The target is a response regulator receiver protein from Spirosoma.

Target sequence: MTSSPTVWVVDDDADDQFLLELAFQRIHPPIGIKQLYDGDELLPHLEKATSLPKLILLDLNMVRQNGFDTLRALREAAEYAHLPVIILTTSSAETDRTQSQQLKADGFLTKPLTNDDTVSMLQLLAHEWL

Starting binder: MEEEEREEIKELKEEIREYIEKLLEKIKESKDPEERRIKIKRLERLLEFVKEMKNPDFIDVLKQFLEEFEFILNQ

Backbone model:
Amino acid sequence: MTSSPTVWVVDDDADDQFLLELAFQRIHPPIGIKQLYDGDELLPHLEKATSLPKLILLDLNMVRQNGFDTLRALREAAEYAHLPVIILTTSSAETDRTQSQQLKADGFLTKPLTNDDTVSMLQLLAHEWL
Amino acid sequence: MEEEEREEIKELKEEIREYIEKLLEKIKESKDPEERRIKIKRLERLLEFVKEMKNPDFIDVLKQFLEEFEFILNQ
Repeated sequence: MTSSPTVWVVDDDADDQFLLELAFQRIHPPIGIKQLYDGDELLPHLEKATSLPKLILLDLNMVRQNGFDTLRALREAAEYAHLPVIILTTSSAETDRTQSQQLKADGFLTKPLTNDDTVSMLQLLAHEWL
Repeated sequence: MEEEEREEIKELKEEIREYIEKLLEKIKESKDPEERRIKIKRLERLLEFVKEMKNPDFIDVLKQFLEEFEFILNQ
């Protein structure tokens, strides 16, 4: 493999993953992504990776391992504890936002309603983190 | 009417710039020097985006980013 994905997306909702992929195809310059479909996949894939992501987008509501447990596990793993994590979720609850910050998320964003707004969000995330 | 539209956009960009500068001032109170450095860099990148911004459609998303940034700083 001549390149590694710059952004990893962890979300068990296939429709949301598809919509994010469409939005990533619209940003410039292009960004390589890796899509994981539940929280319990994150650490095993990091352990196999030849290079680490520059940014992780992490959903909260996942069936096997929710985003809070996933973030906690990541922050407790010394080798990966520094990785930037933005929570990207349908939730706008203050309690979810507060818990994410307590677990050291680097941000908390509610999934936009339109693909155009998703593209704008991803473009700004790329500018800020990449 | 064109001048009024331009002035409205200029006011919106100035509002966002002032918000970023307010957040930069709050960061000076952070105890962790490395976290302070990283947060300053993030805000400086957003400030450059606002300075170069030609498409006002980004204004609402920028405000969302800055509100989340302020939330993080207040925790």

All structures here were predicted by computer, and each outcome comes from evaluating the modelled interface, not from measurement.

## Mutant 1: F65H and F71M

Two phenylalanines in the binder's third helix became histidine and methionine. Their contacts were unknown, since the starting design had no reliable placement on the target. The mutant scored below the start. It too lacked a dependable pose, so contacts could not explain the difference.

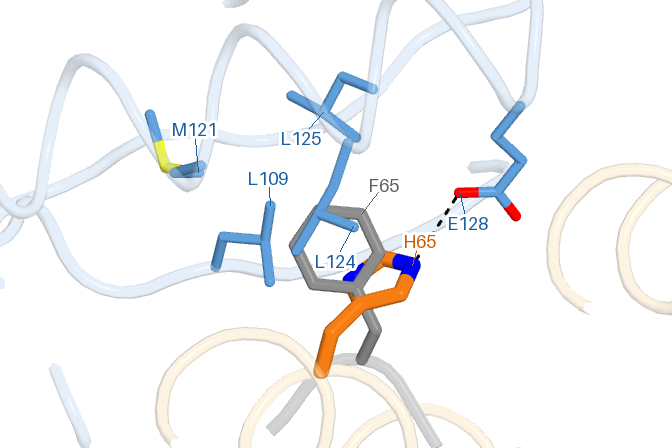
F65H near target L109, M121, L124 and L125, with the old side chain gray, the new one orange and target residues blue. Only one of the repeated predictions is pictured each time, with dashes for its possible hydrogen bonds; some don't hold up in repeat predictions, and the text doesn't count them.

## Mutant 2: R45Y

In the binder's second helix, R45, whose partners were likewise undefined, became tyrosine. Predicted affinity was lower. Exchanging a flexible cation for an aromatic ring left the pose unresolved, and the start remained the working design.

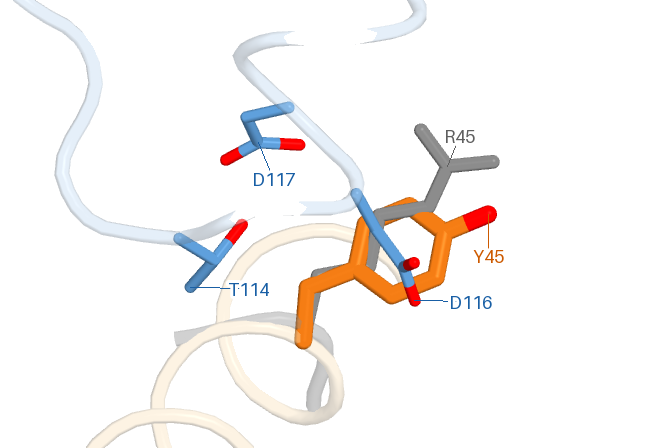
R45Y near target T114, D116 and D117, with the old binder laid onto the new pose.

## Mutant 3: R45K

The same arginine became lysine, keeping its positive charge. The modelled interface improved greatly, and this mutant became the working design.

The binder now took a definite position, with K45 making a backbone hydrogen bond with target H127 and lying against target E128. A cation suits that acidic neighbour, but arginine is also positive, so charge alone cannot be the reason. Lysine's slimmer tip may fit where a guanidinium group or a ring does not.

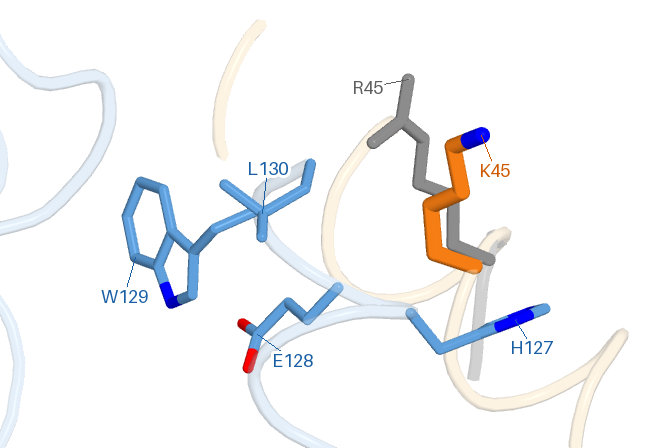
R45K beside target H127, E128, W129 and L130.

## Mutant 4: D60H and E67Q

Two acids in the binder's third helix, neither in sustained contact with the target, became histidine and glutamine. The pair was predicted to be damaging. The new side chains also stayed clear of the target, so any cause was probably indirect, such as the loss of negative charge.

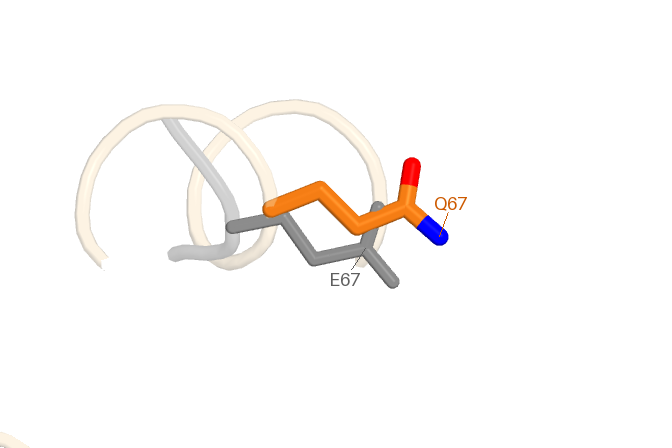
E67Q, with no target residue near enough to draw.

## Mutant 5: D60H

Binder D60, which had no regular target partner, was changed to histidine alone. The mutant scored far below the working design, and its placement became uncertain. The contacts did not explain why one change did more harm than the pair containing it.

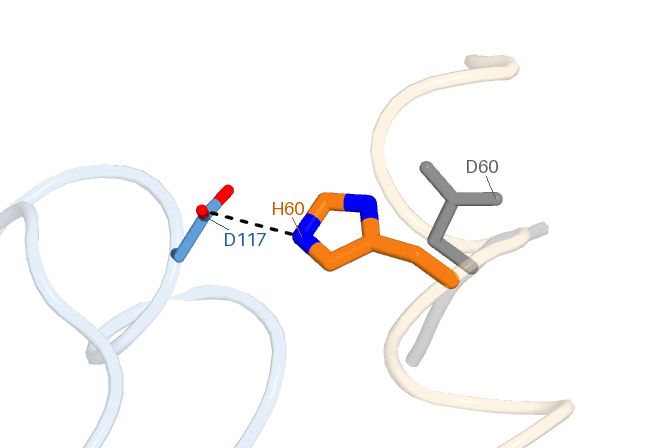
D60H near target D117.

## Mutant 6: E48S and F49W

In the binder's second helix, E48 rested against target H127, and F49 against target L124 and H127. They became serine and tryptophan. The modelled interface deteriorated sharply, leaving no trustworthy pose. Serine may have been too short to reach the histidine, or tryptophan too large for the space, but the effects could not be separated.

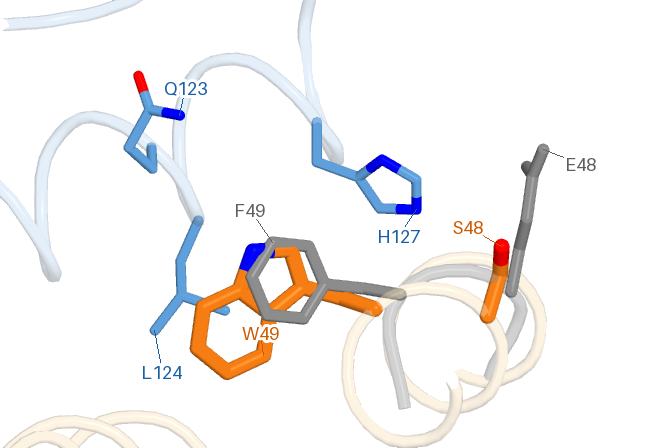
F49W and E48S beside target Q123, L124 and H127.

## Mutant 7: E67Q

Binder E67, without a lasting target contact, was changed alone to its neutral counterpart, glutamine. Predicted affinity was much lower, and the binder no longer docked convincingly. The acid may have offered a longer-range attraction to target R97. However, both halves of mutant 4 had now fared worse alone than together, which argued against a simple additive explanation.

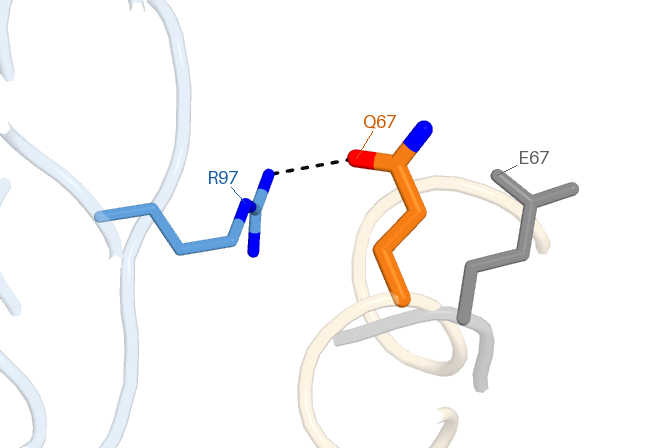
E67Q near target R97.

## Mutant 8: K45F and E68K

Binder K45, which engaged target H127 and E128, became phenylalanine. Binder E68 in the third helix became lysine. That glutamate had formed a salt bridge with target R97, hydrogen-bonded to the backbone of target F108, and nestled against both residues and target G107.

The combination was predicted to be severely damaging. No reliable pose remained. One change removed a cation beside a target acid and the other put a cation beside a target arginine, so either could have been responsible.

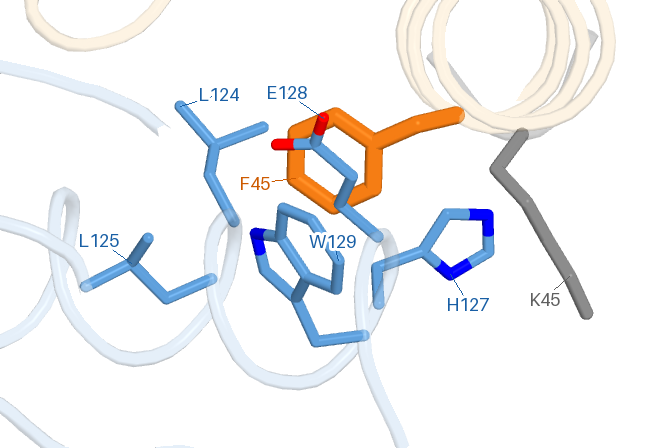
K45F among target L124, L125, H127, E128 and W129, with the mutant laid onto the earlier design's pose.

## Mutant 9: E67K

This change reversed the charge of binder E67, which made no persistent contact with the target. The mutant scored below the working design.

K67 lay against target R97, bringing like charges together. Binder Q64 gained a hydrogen bond to the backbone of target T110, but binder F71 lost its packing with target R97 and T98, and binder Q75 left target Q101. Repulsion may have loosened the end of the third helix. As with glutamine, giving up the acid was unfavorable, although the pose survived here.

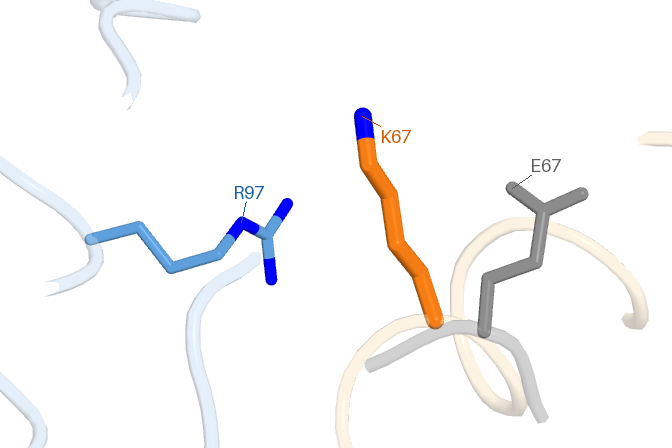
E67K beside target R97.

## Mutant 10: Q64Y

Q64, in the binder's third helix, leaned on L109 in a target strand and was replaced by tyrosine. The modelled interface deteriorated badly. With the binder's position now in doubt, there were no dependable contacts to show why. An aromatic ring would ordinarily be a reasonable partner for leucine.

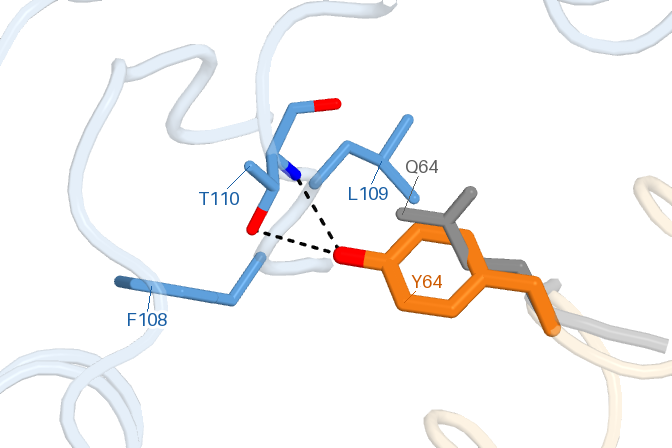
Q64Y beside target F108, L109 and T110.

## Mutant 11: I40Q and Q64Y

The tyrosine replacement of binder Q64, next to target L109, was paired with glutamine in place of I40, a second-helix binder residue with no stable target contact. Predicted affinity was much higher, and the double mutant became the working design.

Y64 packed against target L109 and hydrogen-bonded to the backbone of target T110, an arrangement suited to a nonpolar ring with a polar tip. Meanwhile, binder F58 lost contact with target L124, and binder E68 with target G107. Q40 stayed away from the target, yet it was the only difference from mutant 10. It may have altered how the binder's helices sat together, letting the tyrosine fit. I40Q was never tried alone, so the gain belonged to the pair.

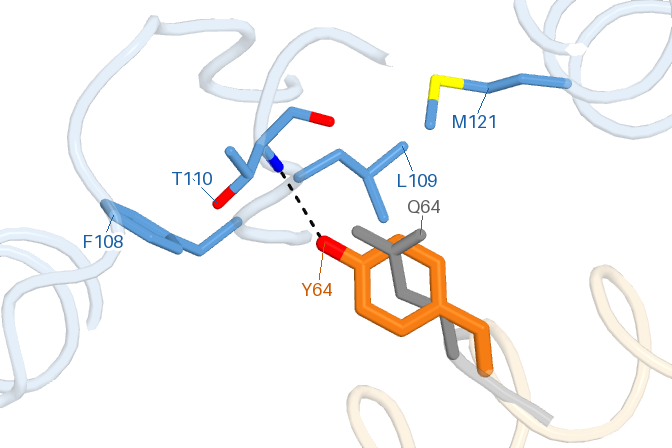
Q64Y beside target F108, L109, T110 and M121.

## Mutant 12: N74S

N74, near the end of the binder's third helix and not regularly touching the target, was shortened to serine. This modest change was predicted to be highly damaging. The pose became unreliable, for no reason evident in the contacts.

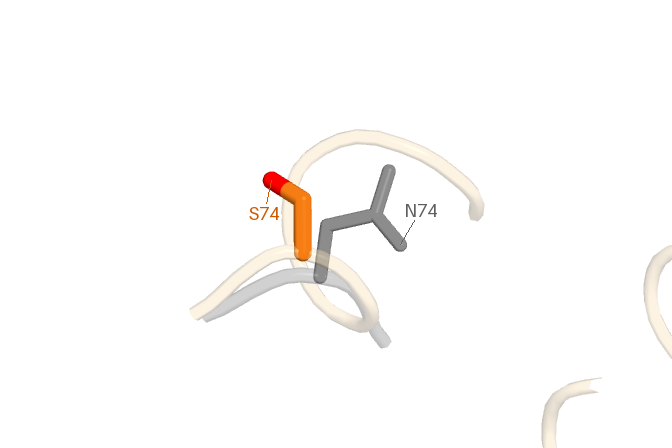
N74S, with no target residue close enough to show.

## Mutant 13: E52I

Binder E52, in the second helix, had no consistent target partner and became isoleucine. The result scored far below the working design, without a credible docking position. A branched, nonpolar side chain may have suited the helix less well than glutamate, but no lost contact accounted for the drop.

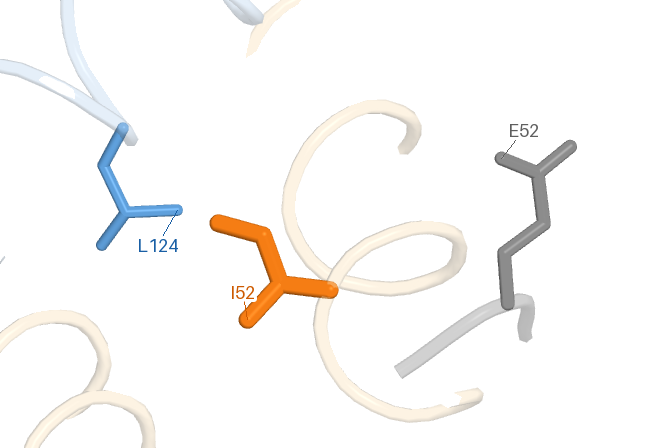
E52I near target L124, with the mutant laid onto the earlier design's pose.

## Mutant 14: D60H and N74S

These changes combined histidine and serine at two third-helix binder positions that had no sustained target contact. Predicted affinity was far lower, and the pose was again unresolved. Each change had already been damaging separately, D60H in the earlier working design, and neither compensated for the other.

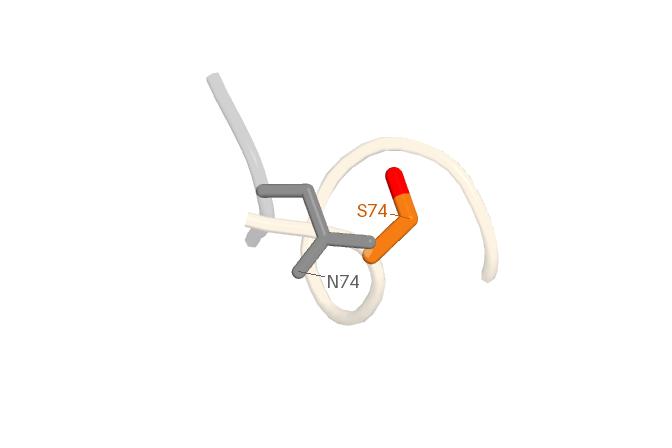
N74S, with the mutant laid onto the earlier design's pose and no target residue within drawing range.

## Mutant 15: F58G

F58, early in the binder's third helix, packed against S120 and Q123 on a target helix. Glycine removed its side chain entirely. The modelled interface deteriorated greatly, and the binder lost its defined position. The ring had probably supported this edge of the interface, and glycine's flexibility may also have weakened the binder's helix.

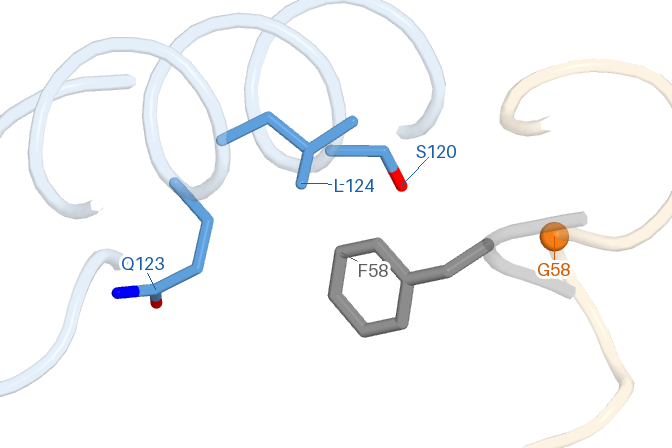
F58G beside target S120, Q123 and L124, with the mutant laid onto the earlier design's pose.

## Mutant 16: E67Q and E68T

Binder E67 only grazed target R97, while binder E68 formed a salt bridge with it. They became glutamine and threonine. The mutant scored well below the working design and could not be placed with confidence. Neutralizing both acids presumably left the arginine without a charged partner, though E67Q alone had been very damaging in the earlier working design.

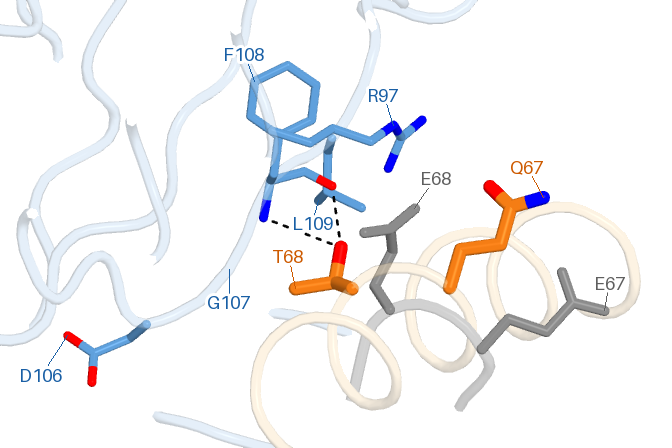
E68T and E67Q near target R97, D106, G107, F108 and L109.

## Mutant 17: E14K and E68T

E14, in the binder's first helix and without a steady target partner, became lysine, while threonine replaced binder E68, the salt-bridge partner of target R97. Predicted affinity was much lower, with no convincing pose. Threonine is short and uncharged, so losing the bridge was a plausible cause, but position 68 was never changed by itself.

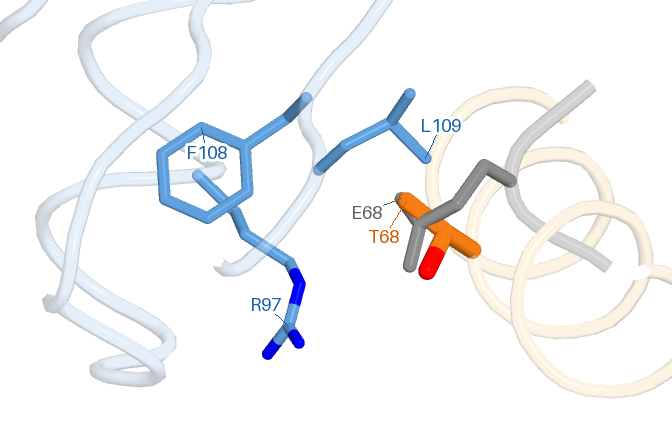
E68T near target R97, F108 and L109.

## Mutant 18: V61Y

V61, in the binder's third helix, sat against target M121 and L124 and was enlarged to tyrosine. The change was predicted to be strongly damaging.

Y61 still touched both residues and also reached target D117 and S120, so wider contact did not make a better interface. The ring may have crowded a spot that valine already filled, pushing toward more polar surroundings.

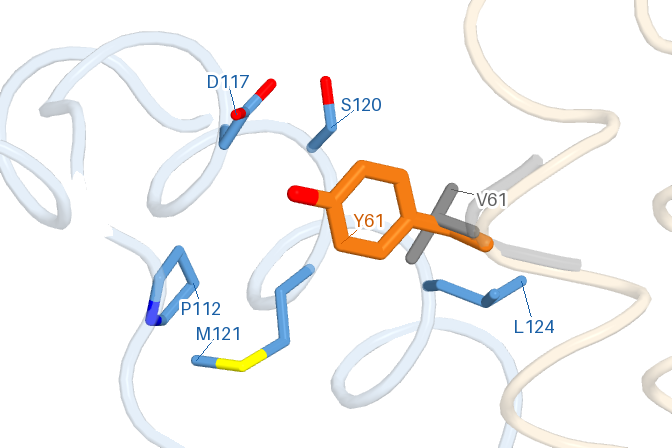
V61Y among target P112, D117, S120, M121 and L124.

## What the predictions favor

The best design was mutant 11, carrying I40Q, R45K and Q64Y. It scored far above the start and had a confidently predicted interface.

Final binder: MEEEEREEIKELKEEIREYIEKLLEKIKESKDPEERRIKQKRLEKLLEFVKEMKNPDFIDVLKYFLEEFEFILNQ

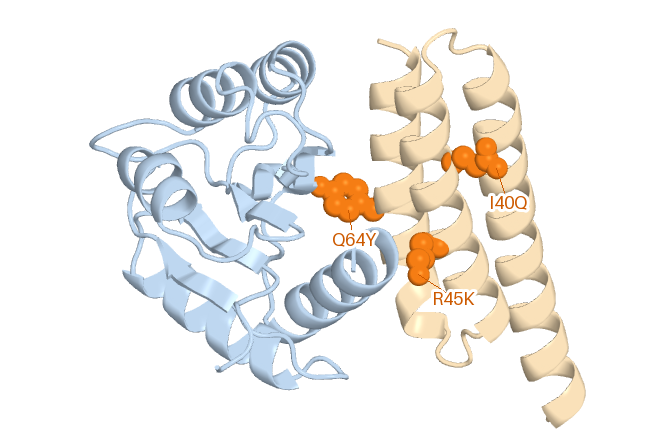
The final complex, with the target pale blue, the binder pale orange and side chains that differ from the start as orange spheres.

The predictions favored a nonpolar centre over target L109, M121, L124 and L125. Binder F65 touched that whole patch, supported by V61, L62 and F49, while F58 covered target S120 and Q123. A compact side chain suited binder position 61. Tyrosine at 64 joined packing on target L109 to a hydrogen bond with the target's T110 backbone, but was advantageous only alongside Q40.

Complementary charges flanked this centre. On one side, binder R42 formed a salt bridge with target E128, packed on target W129 and hydrogen-bonded to the target's D106 backbone. Binder K45, L46 and E48 lined target H127 and E128, and lysine was the preferred residue among those tried at 45. On the other side, target R97 paired with binder E68, with E67 nearby, while binder F71 and Q75 extended the interface to target Q101. The roles of binder R42, L46, L62 and Q75 rested on modelled contacts alone, since none was changed.

The predictions discouraged placing positive charge or removing acids near target R97, putting rings at binder positions 45 or 61, and stripping away F58. Binder E52, D60 and N74 were also best retained despite having no steady target contact. The pose was easily lost and changes did not simply add up, so combinations needed evaluating in their own right.